User: The target is the molybdopterin synthase sulfur carrier subunit from unclassified Euryarchaeota: MNDAGGVKITLLAFGPLAETLNWKRNELTVPHSTKIDAVLRILEIDEWKSQGLLVAINGLRCGFEAELGQGDELALLPPVSGG
The starting design is an antibody Fv: VH: QVQLVQSGAEVKKPGSSVKVSCKASGGTLKIRNISWVRQAPGQGLEWMGWILDPDVPPNYAQKFQGRVIITADESSNTAYMELNSLKSEDTAVYYCAKLRPLSSKGTGSTLRLIIPIWGQGTMVTVSS VL: DIVLTQTPLSLPVSLGDQASISCRSSQSLEDSNGNNFLHWYLQKPGQSPKLLIYKASNRESGVPDRFSGSGSGTDFTLKISRVEAEDLGVYFCSQNLDPDYYTFGAGTKLELK

This is the structural model for those sequences.
Amino acid sequence: MNDAGGVKITLLAFGPLAETLNWKRNELTVPHSTKIDAVLRILEIDEWKSQGLLVAINGLRCGFEAELGQGDELALLPPVSGG
Amino acid sequence: QVQLVQSGAEVKKPGSSVKVSCKASGGTLKIRNISWVRQAPGQGLEWMGWILDPDVPPNYAQKFQGRVIITADESSNTAYMELNSLKSEDTAVYYCAKLRPLSSKGTGSTLRLIIPIWGQGTMVTVSS
Amino acid sequence: DIVLTQTPLSLPVSLGDQASISCRSSQSLEDSNGNNFLHWYLQKPGQSPKLLIYKASNRESGVPDRFSGSGSGTDFTLKISRVEAEDLGVYFCSQNLDPDYYTFGAGTKLELK
Repeated sequence: MNDAGGVKITLLAFGPLAETLNWKRNELTVPHSTKIDAVLRILEIDEWKSQGLLVAINGLRCGFEAELGQGDELALLPPVSGG
Repeated sequence: QVQLVQSGAEVKKPGSSVKVSCKASGGTLKIRNISWVRQAPGQGLEWMGWILDPDVPPNYAQKFQGRVIITADESSNTAYMELNSLKSEDTAVYYCAKLRPLSSKGTGSTLRLIIPIWGQGTMVTVSS
Repeated sequence: DIVLTQTPLSLPVSLGDQASISCRSSQSLEDSNGNNFLHWYLQKPGQSPKLLIYKASNRESGVPDRFSGSGSGTDFTLKISRVEAEDLGVYFCSQNLDPDYYTFGAGTKLELK
């Protein structure tokens, strides 16, 4: 196990997801090489993936297998409702 | 109807190890996260550590770092806590508990977790 | 470390009494957004702890409304408006102001006179 500690990330939640979570911005410390999938499971929002959830690290859209690094901003982007 | 069911009581000698299991049953509860808390006889509660996700290394309270190993196996729906180099002071009831994210007001709040669902406890007695 | 001091340590009651239990923290449990990270548990005889109140005043699902929590900062109170036999046991406060660390009070035993 790596004893170097973890990385601190910023979580950004939008739209109906922010209402469900009851916050728009939060912080989480995770170990090095933690994947976005794991963060979604920790937040208990992994079901949103099948509903069209998109994610971005530092403004760049990416897949759920992408790894998080120190100071990353992870945006949680629910699908746009009807227009 | 959702339960965390722990393995049975154990009697151990100083210097040995114990491994306690915690199985989720009776519902939709899956073991992806678990916390471990112990209670010595006639004493309060002491947090030992947790695992938040099978793909994330566990976090241990400093007191137990180097002696405790916490794991979770989603396929068998079972979590484990192993405590090594047992001493008489480790005589306690050991509880597993499932974590839940807390809803917090305001932008910039650090995410926190709470332990609402507890197993029945496992008595571990360490005696010569 | 944050120390939680509960008073009283033992609270003898008759059924139907109002009960009041105090938890005092060595430092504020309130964050900059007004959240108070103080929680209450009940451990009935021979049972594991069960969550009653989270974040000072929020009742957990299924907890009767005769239980109420109040307070902020360093001073917190749990009240039971009318004690029932099922309410007997040991009450613990706990805190997680630091998200990676929990501490618990020593407990208050609610028991029949």
How does it sit?

Expert: All structures and binding outcomes here are computed, not measured, and numbering runs sequentially along each chain. VH makes the contacts. In CDR-H1, R32 forms a salt bridge with target D46. In CDR-H2, D53 and D55 pair with target R41, while L52, V56 and P57 cover target I42 and P31. In CDR-H3, K98 pairs with target E44, P101 rests on target L43 and E44, and residues 107 to 111 run along target R25 to L28, largely through backbone hydrogen bonds.

User: The first trial is VH V56I/T107V. V56 touches target P31, and T107 touches target R25. Claim: the variant and the starting design are predicted to bind about equally. True or false?

Expert: False; the variant is predicted to bind better and becomes the best design so far. I56 keeps P31 and also reaches target T34. V107 stays against R25, though VH G108 and S109 lose backbone hydrogen bonds to target R25 and N26. Isoleucine may fill its site more fully, but neither mutation can be credited alone.

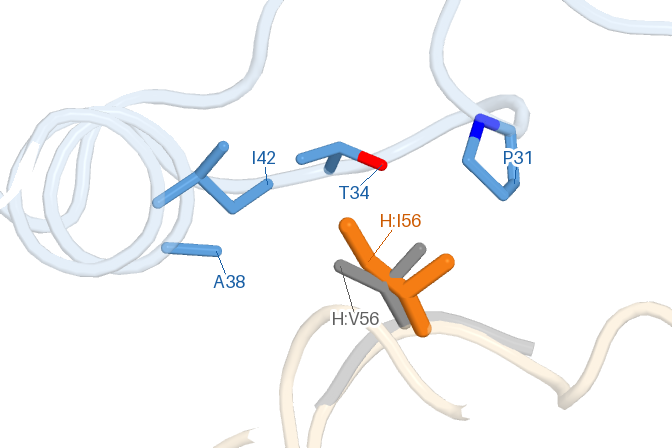
VH V56I beside target P31, T34, A38 and I42, with the old side chain gray, the new one orange and target residues blue. Dashes in these pictures mark polar contacts in a single prediction; the text follows the consensus of the predictions, so the two can differ.

User: VH K98 has the salt bridge to target E44. What happens to binding if we go with K98S?

Expert: Predicted binding gets much weaker, and no reliable complex emerges. Serine is short and neutral, so it probably leaves E44 without its charge partner.

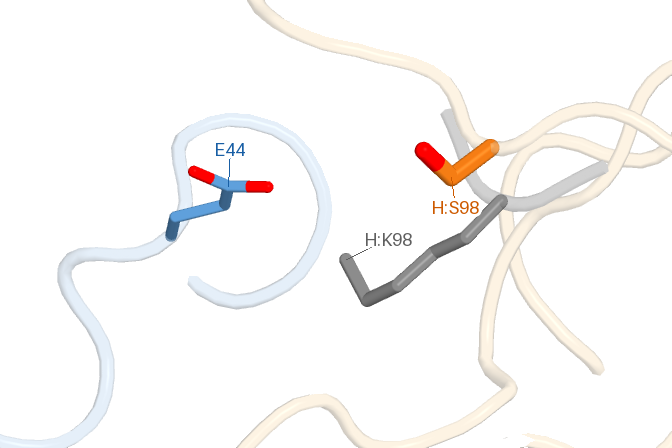
VH K98S with target E44.

User: VH N59, in CDR-H2, makes no lasting target contact. If N59E were made, would you call the result a stronger or weaker binder?

Expert: Neither; the prediction is comparable to before. E59 also stays clear of the target, so its charge seems to matter little. The mutation is not kept.

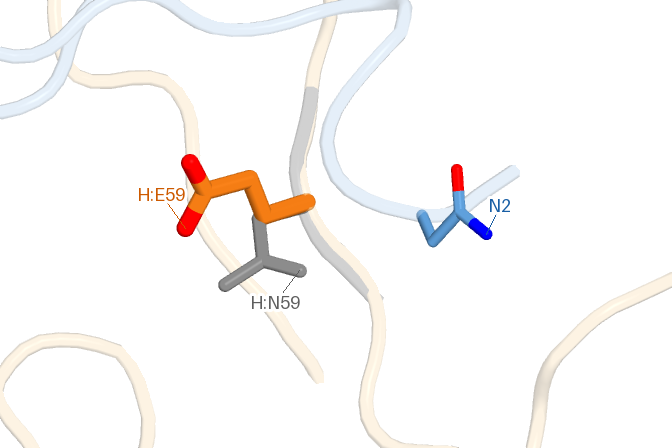
VH N59E with target N2.

User: VH K105, in CDR-H3, only grazes target N22. Tell me whether K105N affects binding.

Expert: It doesn't appear to in the prediction, and it is not kept. N105 has no stable contact, while VH S103 now meets N22 and VH L111 leans on target N26. The lysine apparently contributes little.

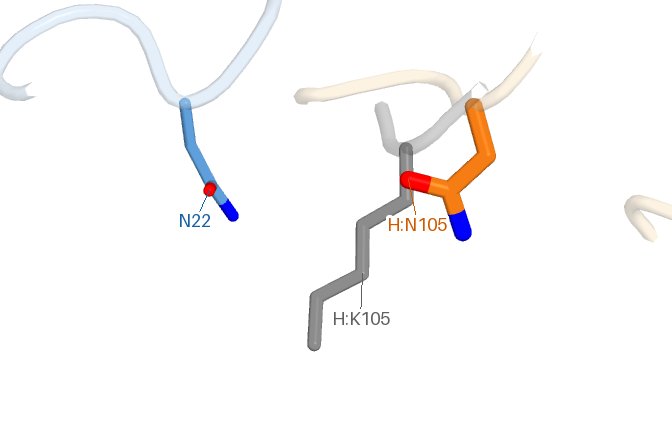
VH K105N with target N22.

User: VH R32 lies against target R41 and pairs with target D46. Claim: the R32D variant and the best design so far bind about equally. True or false?

Expert: False; predicted binding is far worse, with no dependable placement on the target. The mutation removes the positive charge and would put a carboxylate near D46, probably turning attraction into repulsion.

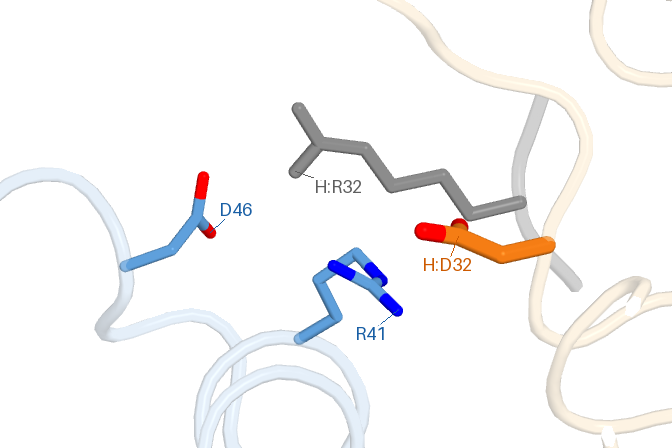
VH R32D with target R41 and D46.

User: VH I56 touches target P31 and T34. What happens if we go with I56R?

Expert: Modelled binding weakens sharply, and the binding mode becomes uncertain. A long, charged side chain likely fits poorly on this largely nonpolar patch.

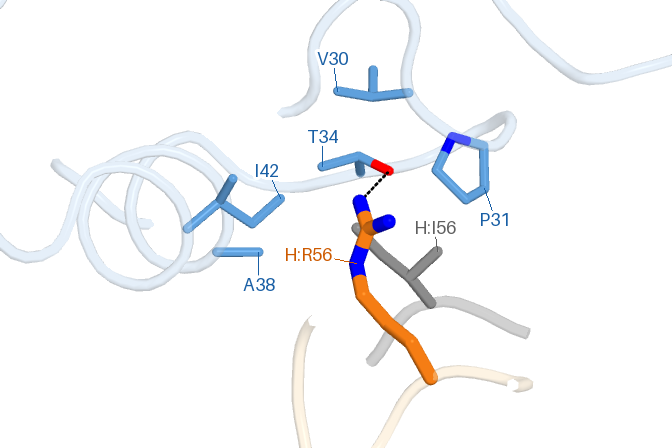
VH I56R with target V30, P31, T34, A38 and I42.

User: Next door, VH P57 also rests on target P31. Would P57F make a stronger or weaker binder?

Expert: Much weaker, by the prediction, which finds no convincing arrangement. Proline restricts the backbone and may hold CDR-H2 in shape. Phenylalanine gives up that restraint and adds a ring that may not fit.

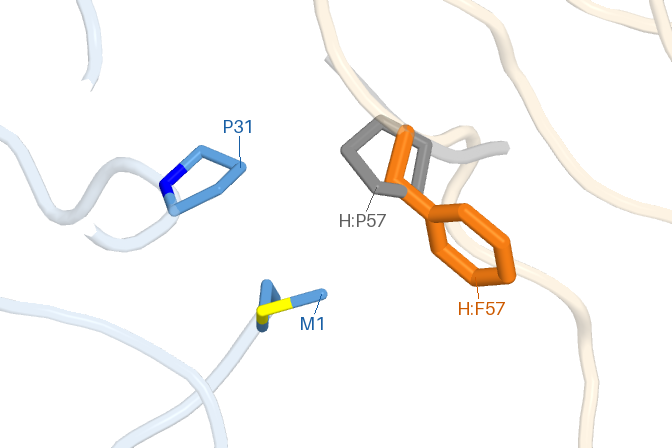
VH P57F with target M1 and P31.

User: VH L99, in CDR-H3, just brushes target E44. Tell me whether L99V affects binding.

Expert: It seems to: predicted binding weakens. V99 brushes E44 just as lightly, so the contacts don't explain the loss. Leucine may help support the loop next to VH K98.

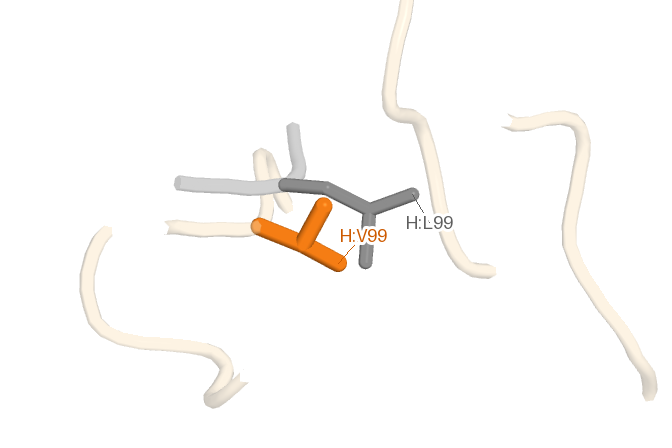
VH L99V, with no target residue close enough to be drawn.

User: VH D53 sits against target A38 and forms a salt bridge with target R41. Claim: D53N leaves binding about equal. True or false?

Expert: False; it is predicted to bind worse. N53 hydrogen-bonds to R41 and the A38 backbone. VH N33 gains hydrogen bonds to target E44 and the I42 backbone, and VH L111 trades target L43 for N26, while VH P101 loses E44. The neutral hydrogen bonds apparently cannot replace the charge pair.

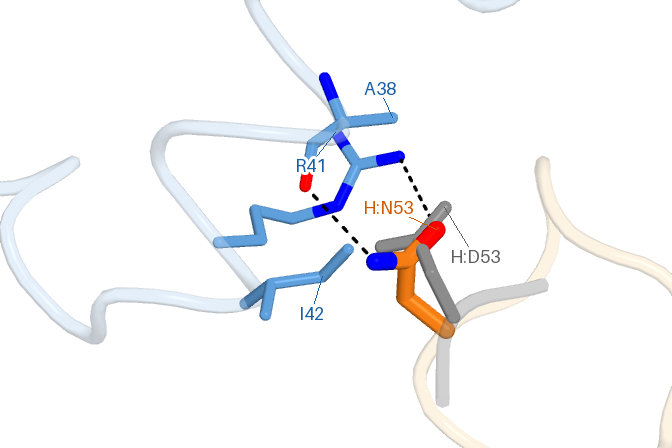
VH D53N with target A38, R41 and I42.

User: At that same aspartate, what happens if we go with D53T?

Expert: Predicted binding gets far weaker, with no trustworthy complex. Threonine also lacks the charge, and its short, branched side chain may miss even the hydrogen bond that asparagine makes to target R41.

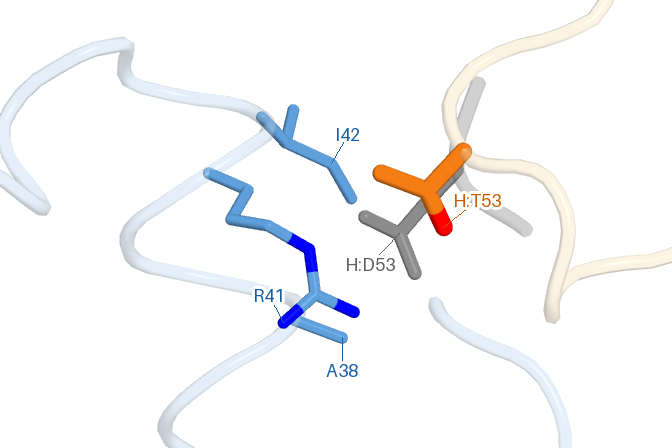
VH D53T with target A38, R41 and I42.

User: VH L111 touches target L28 and L43, and its backbone hydrogen-bonds to target N26 and E27. If L111I were made, would the binder be stronger or weaker?

Expert: Stronger, as predicted, making this the best design so far. I111 keeps the E27 backbone bond and nestles against target W23, N26 and L28. The N26 hydrogen bond and L43 contact drop out, as does the contact of VH V107 with target R25. Isoleucine favors extended backbones, which may suit pairing with this target strand while it reaches W23.

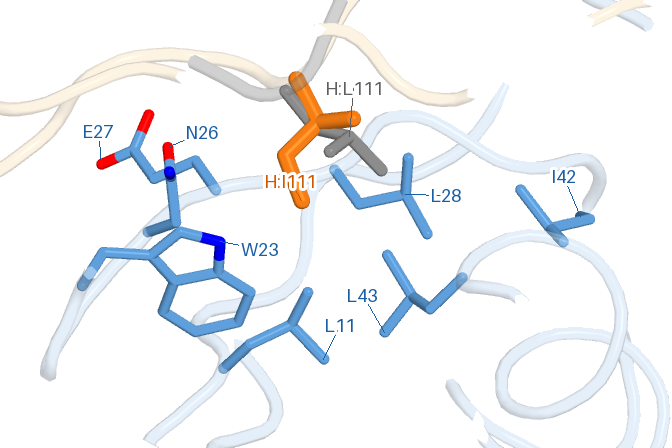
VH L111I with target W23, N26, E27, L28 and L43.

User: VH G106, in CDR-H3, has no consistent target contact. Tell me whether G106K affects binding.

Expert: It seems to: predicted binding improves, and this becomes the best design so far. K106 has no consistent contact either, but VH S103 and the VH I111 backbone gain hydrogen bonds to target N26, and VH L52 shifts from target I42 to P31. The benefit looks indirect, perhaps because replacing a flexible glycine steadies the loop.

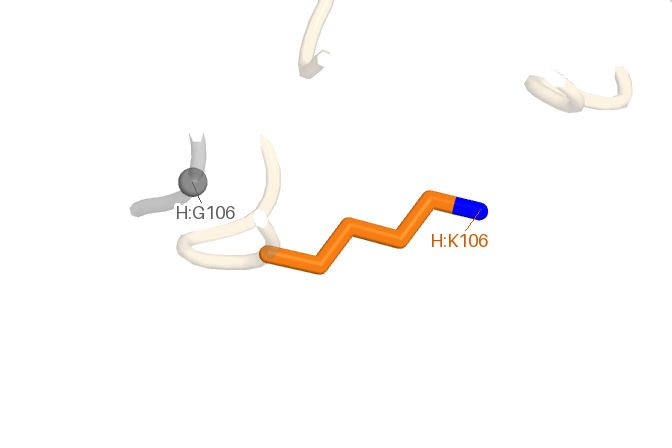
VH G106K, with no target residue near enough to be drawn.

User: VH S109 now pairs backbone to backbone with target E27, and VL N35, in CDR-L1, has no regular contact. Claim: VH S109G/VL N35D binds about as well as the best design so far. True or false?

Expert: True, about equally in the prediction, so neither is kept. G109 retains the backbone bond, which needs no side chain, and D35 stays off the target. VH S103 switches to target W23 and the VH S104 backbone bonds to target N26, while VH I111 loses its N26 hydrogen bond and VH L52 leaves target P31. These exchanges may cancel out.

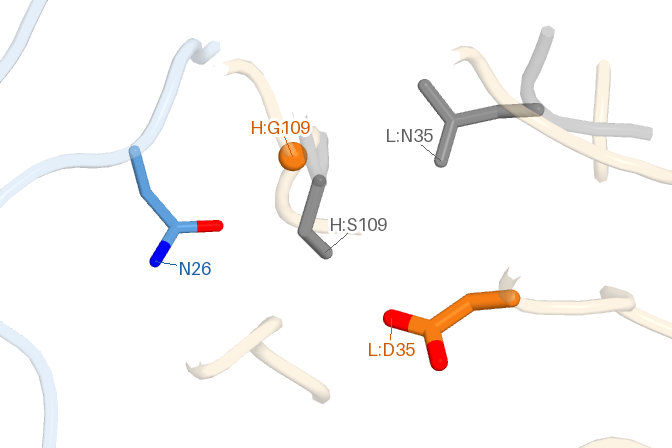
VH S109G/VL N35D with target N26.

User: VH L99 still makes only glancing contact with target E44. What happens if we go with L99M?

Expert: Modelled binding gets weaker. M99 hardly meets E44, yet the binder shifts: VH R32 and N33 bond to the backbone of target R41 and I42, VH L52 returns to I42, and VH S103 and I111 lose their hydrogen bonds to target N26. With valine also unfavorable, leucine's shape may help position CDR-H3.

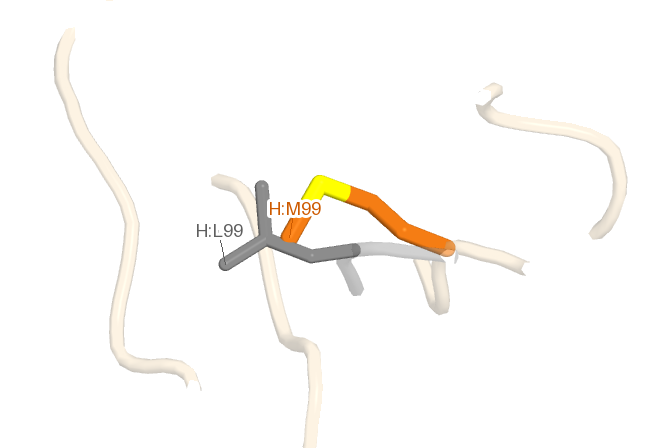
VH L99M, with no target residue within drawing range.

User: VL D100, in CDR-L3, skims target G5. Would VL D100N make a stronger or weaker binder?

Expert: Neither; it is predicted to be comparable and is not kept. N100 hydrogen-bonds to the G5 backbone, but a bond at the rim may gain little over bonding to water.

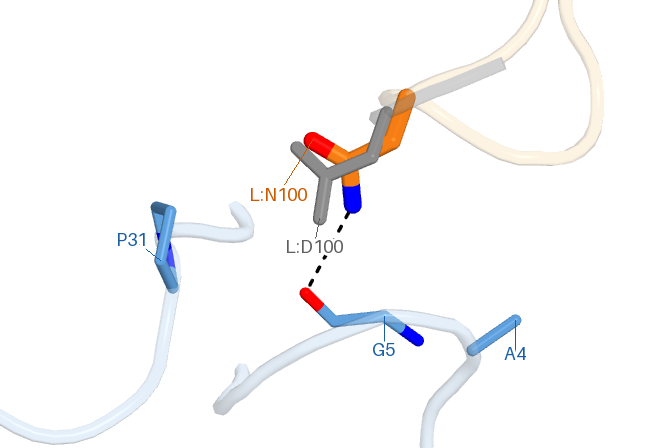
VL D100N with target A4, G5 and P31.

User: VH R32 still touches target R41 and pairs with target D46. Tell me whether R32Y affects binding.

Expert: It seems to: predicted binding weakens greatly. Y32 keeps the R41 contact but loses the salt bridge. VH N33 and L52 gain contacts with target I42, and VH S104 bonds to target N26 in place of VH S103 and I111. Together with R32D, this suggests that the positive charge matters and bulk cannot stand in for it.

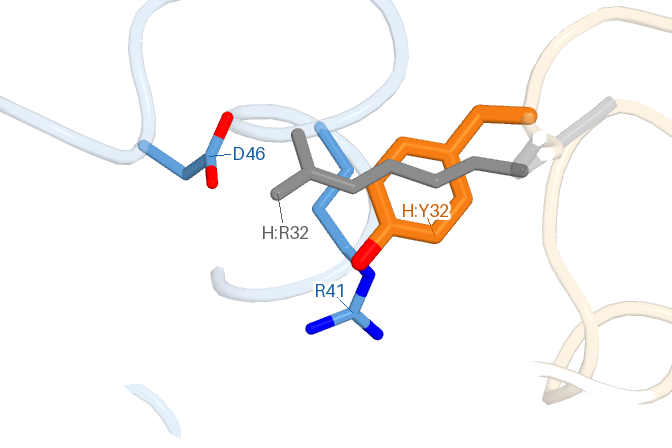
VH R32Y with target R41 and D46.

User: VH I56 now lies against target P31 and A38. Claim: I56K leaves binding about equal. True or false?

Expert: False; predicted binding is far worse, and the model cannot place the binder with confidence. As with arginine, a long, charged side chain seems ill suited to this nonpolar spot.

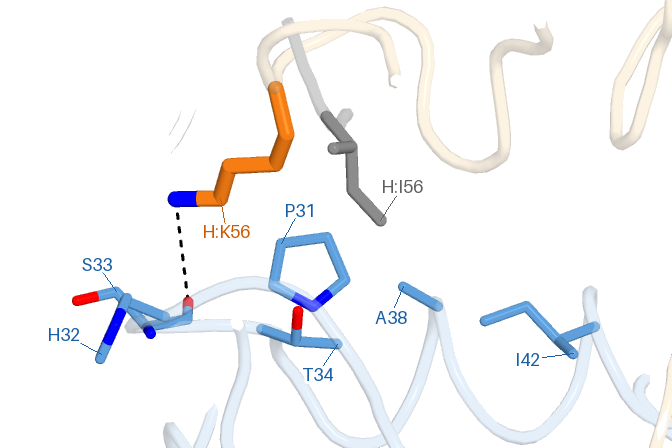
VH I56K with target P31, T34, A38 and I42.

User: Which design comes out best overall?

Expert: The one carrying VH V56I/G106K/T107V/L111I: VH: QVQLVQSGAEVKKPGSSVKVSCKASGGTLKIRNISWVRQAPGQGLEWMGWILDPDIPPNYAQKFQGRVIITADESSNTAYMELNSLKSEDTAVYYCAKLRPLSSKKVGSTIRLIIPIWGQGTMVTVSS VL: DIVLTQTPLSLPVSLGDQASISCRSSQSLEDSNGNNFLHWYLQKPGQSPKLLIYKASNRESGVPDRFSGSGSGTDFTLKISRVEAEDLGVYFCSQNLDPDYYTFGAGTKLELK

It is predicted to bind far better than the start, with moderate confidence in the interface. VH still dominates, though VL N33 hydrogen-bonds to target E27 and VL P99 touches target T29.

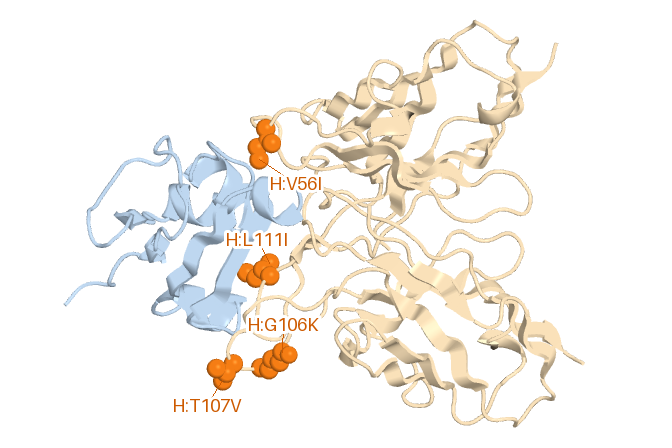
The whole final complex, with the target pale blue, the binder pale orange and side chains that differ from the start as orange spheres.

User: So what does this target want from a binder?

Expert: The predictions favor matched charges around the target's helical patch: VH R32 for target D46, VH K98 for target E44, and VH D53 for target R41, alongside the untested VH D55. They also favor compact nonpolar side chains, with VH I56 and P57 near target P31, and VH I111 against target W23 and L28 while its backbone pairs with target E27. Indirect support seems to count too, with leucine preferred at VH 99 and lysine over glycine at VH 106.

The changes tried at VH 59, 105 and 109 and VL 35 and 100 make little predicted difference. The predictions argue against neutralizing or reversing the paired charges, putting long basic residues at VH 56, or replacing VH P57 with a bulky ring.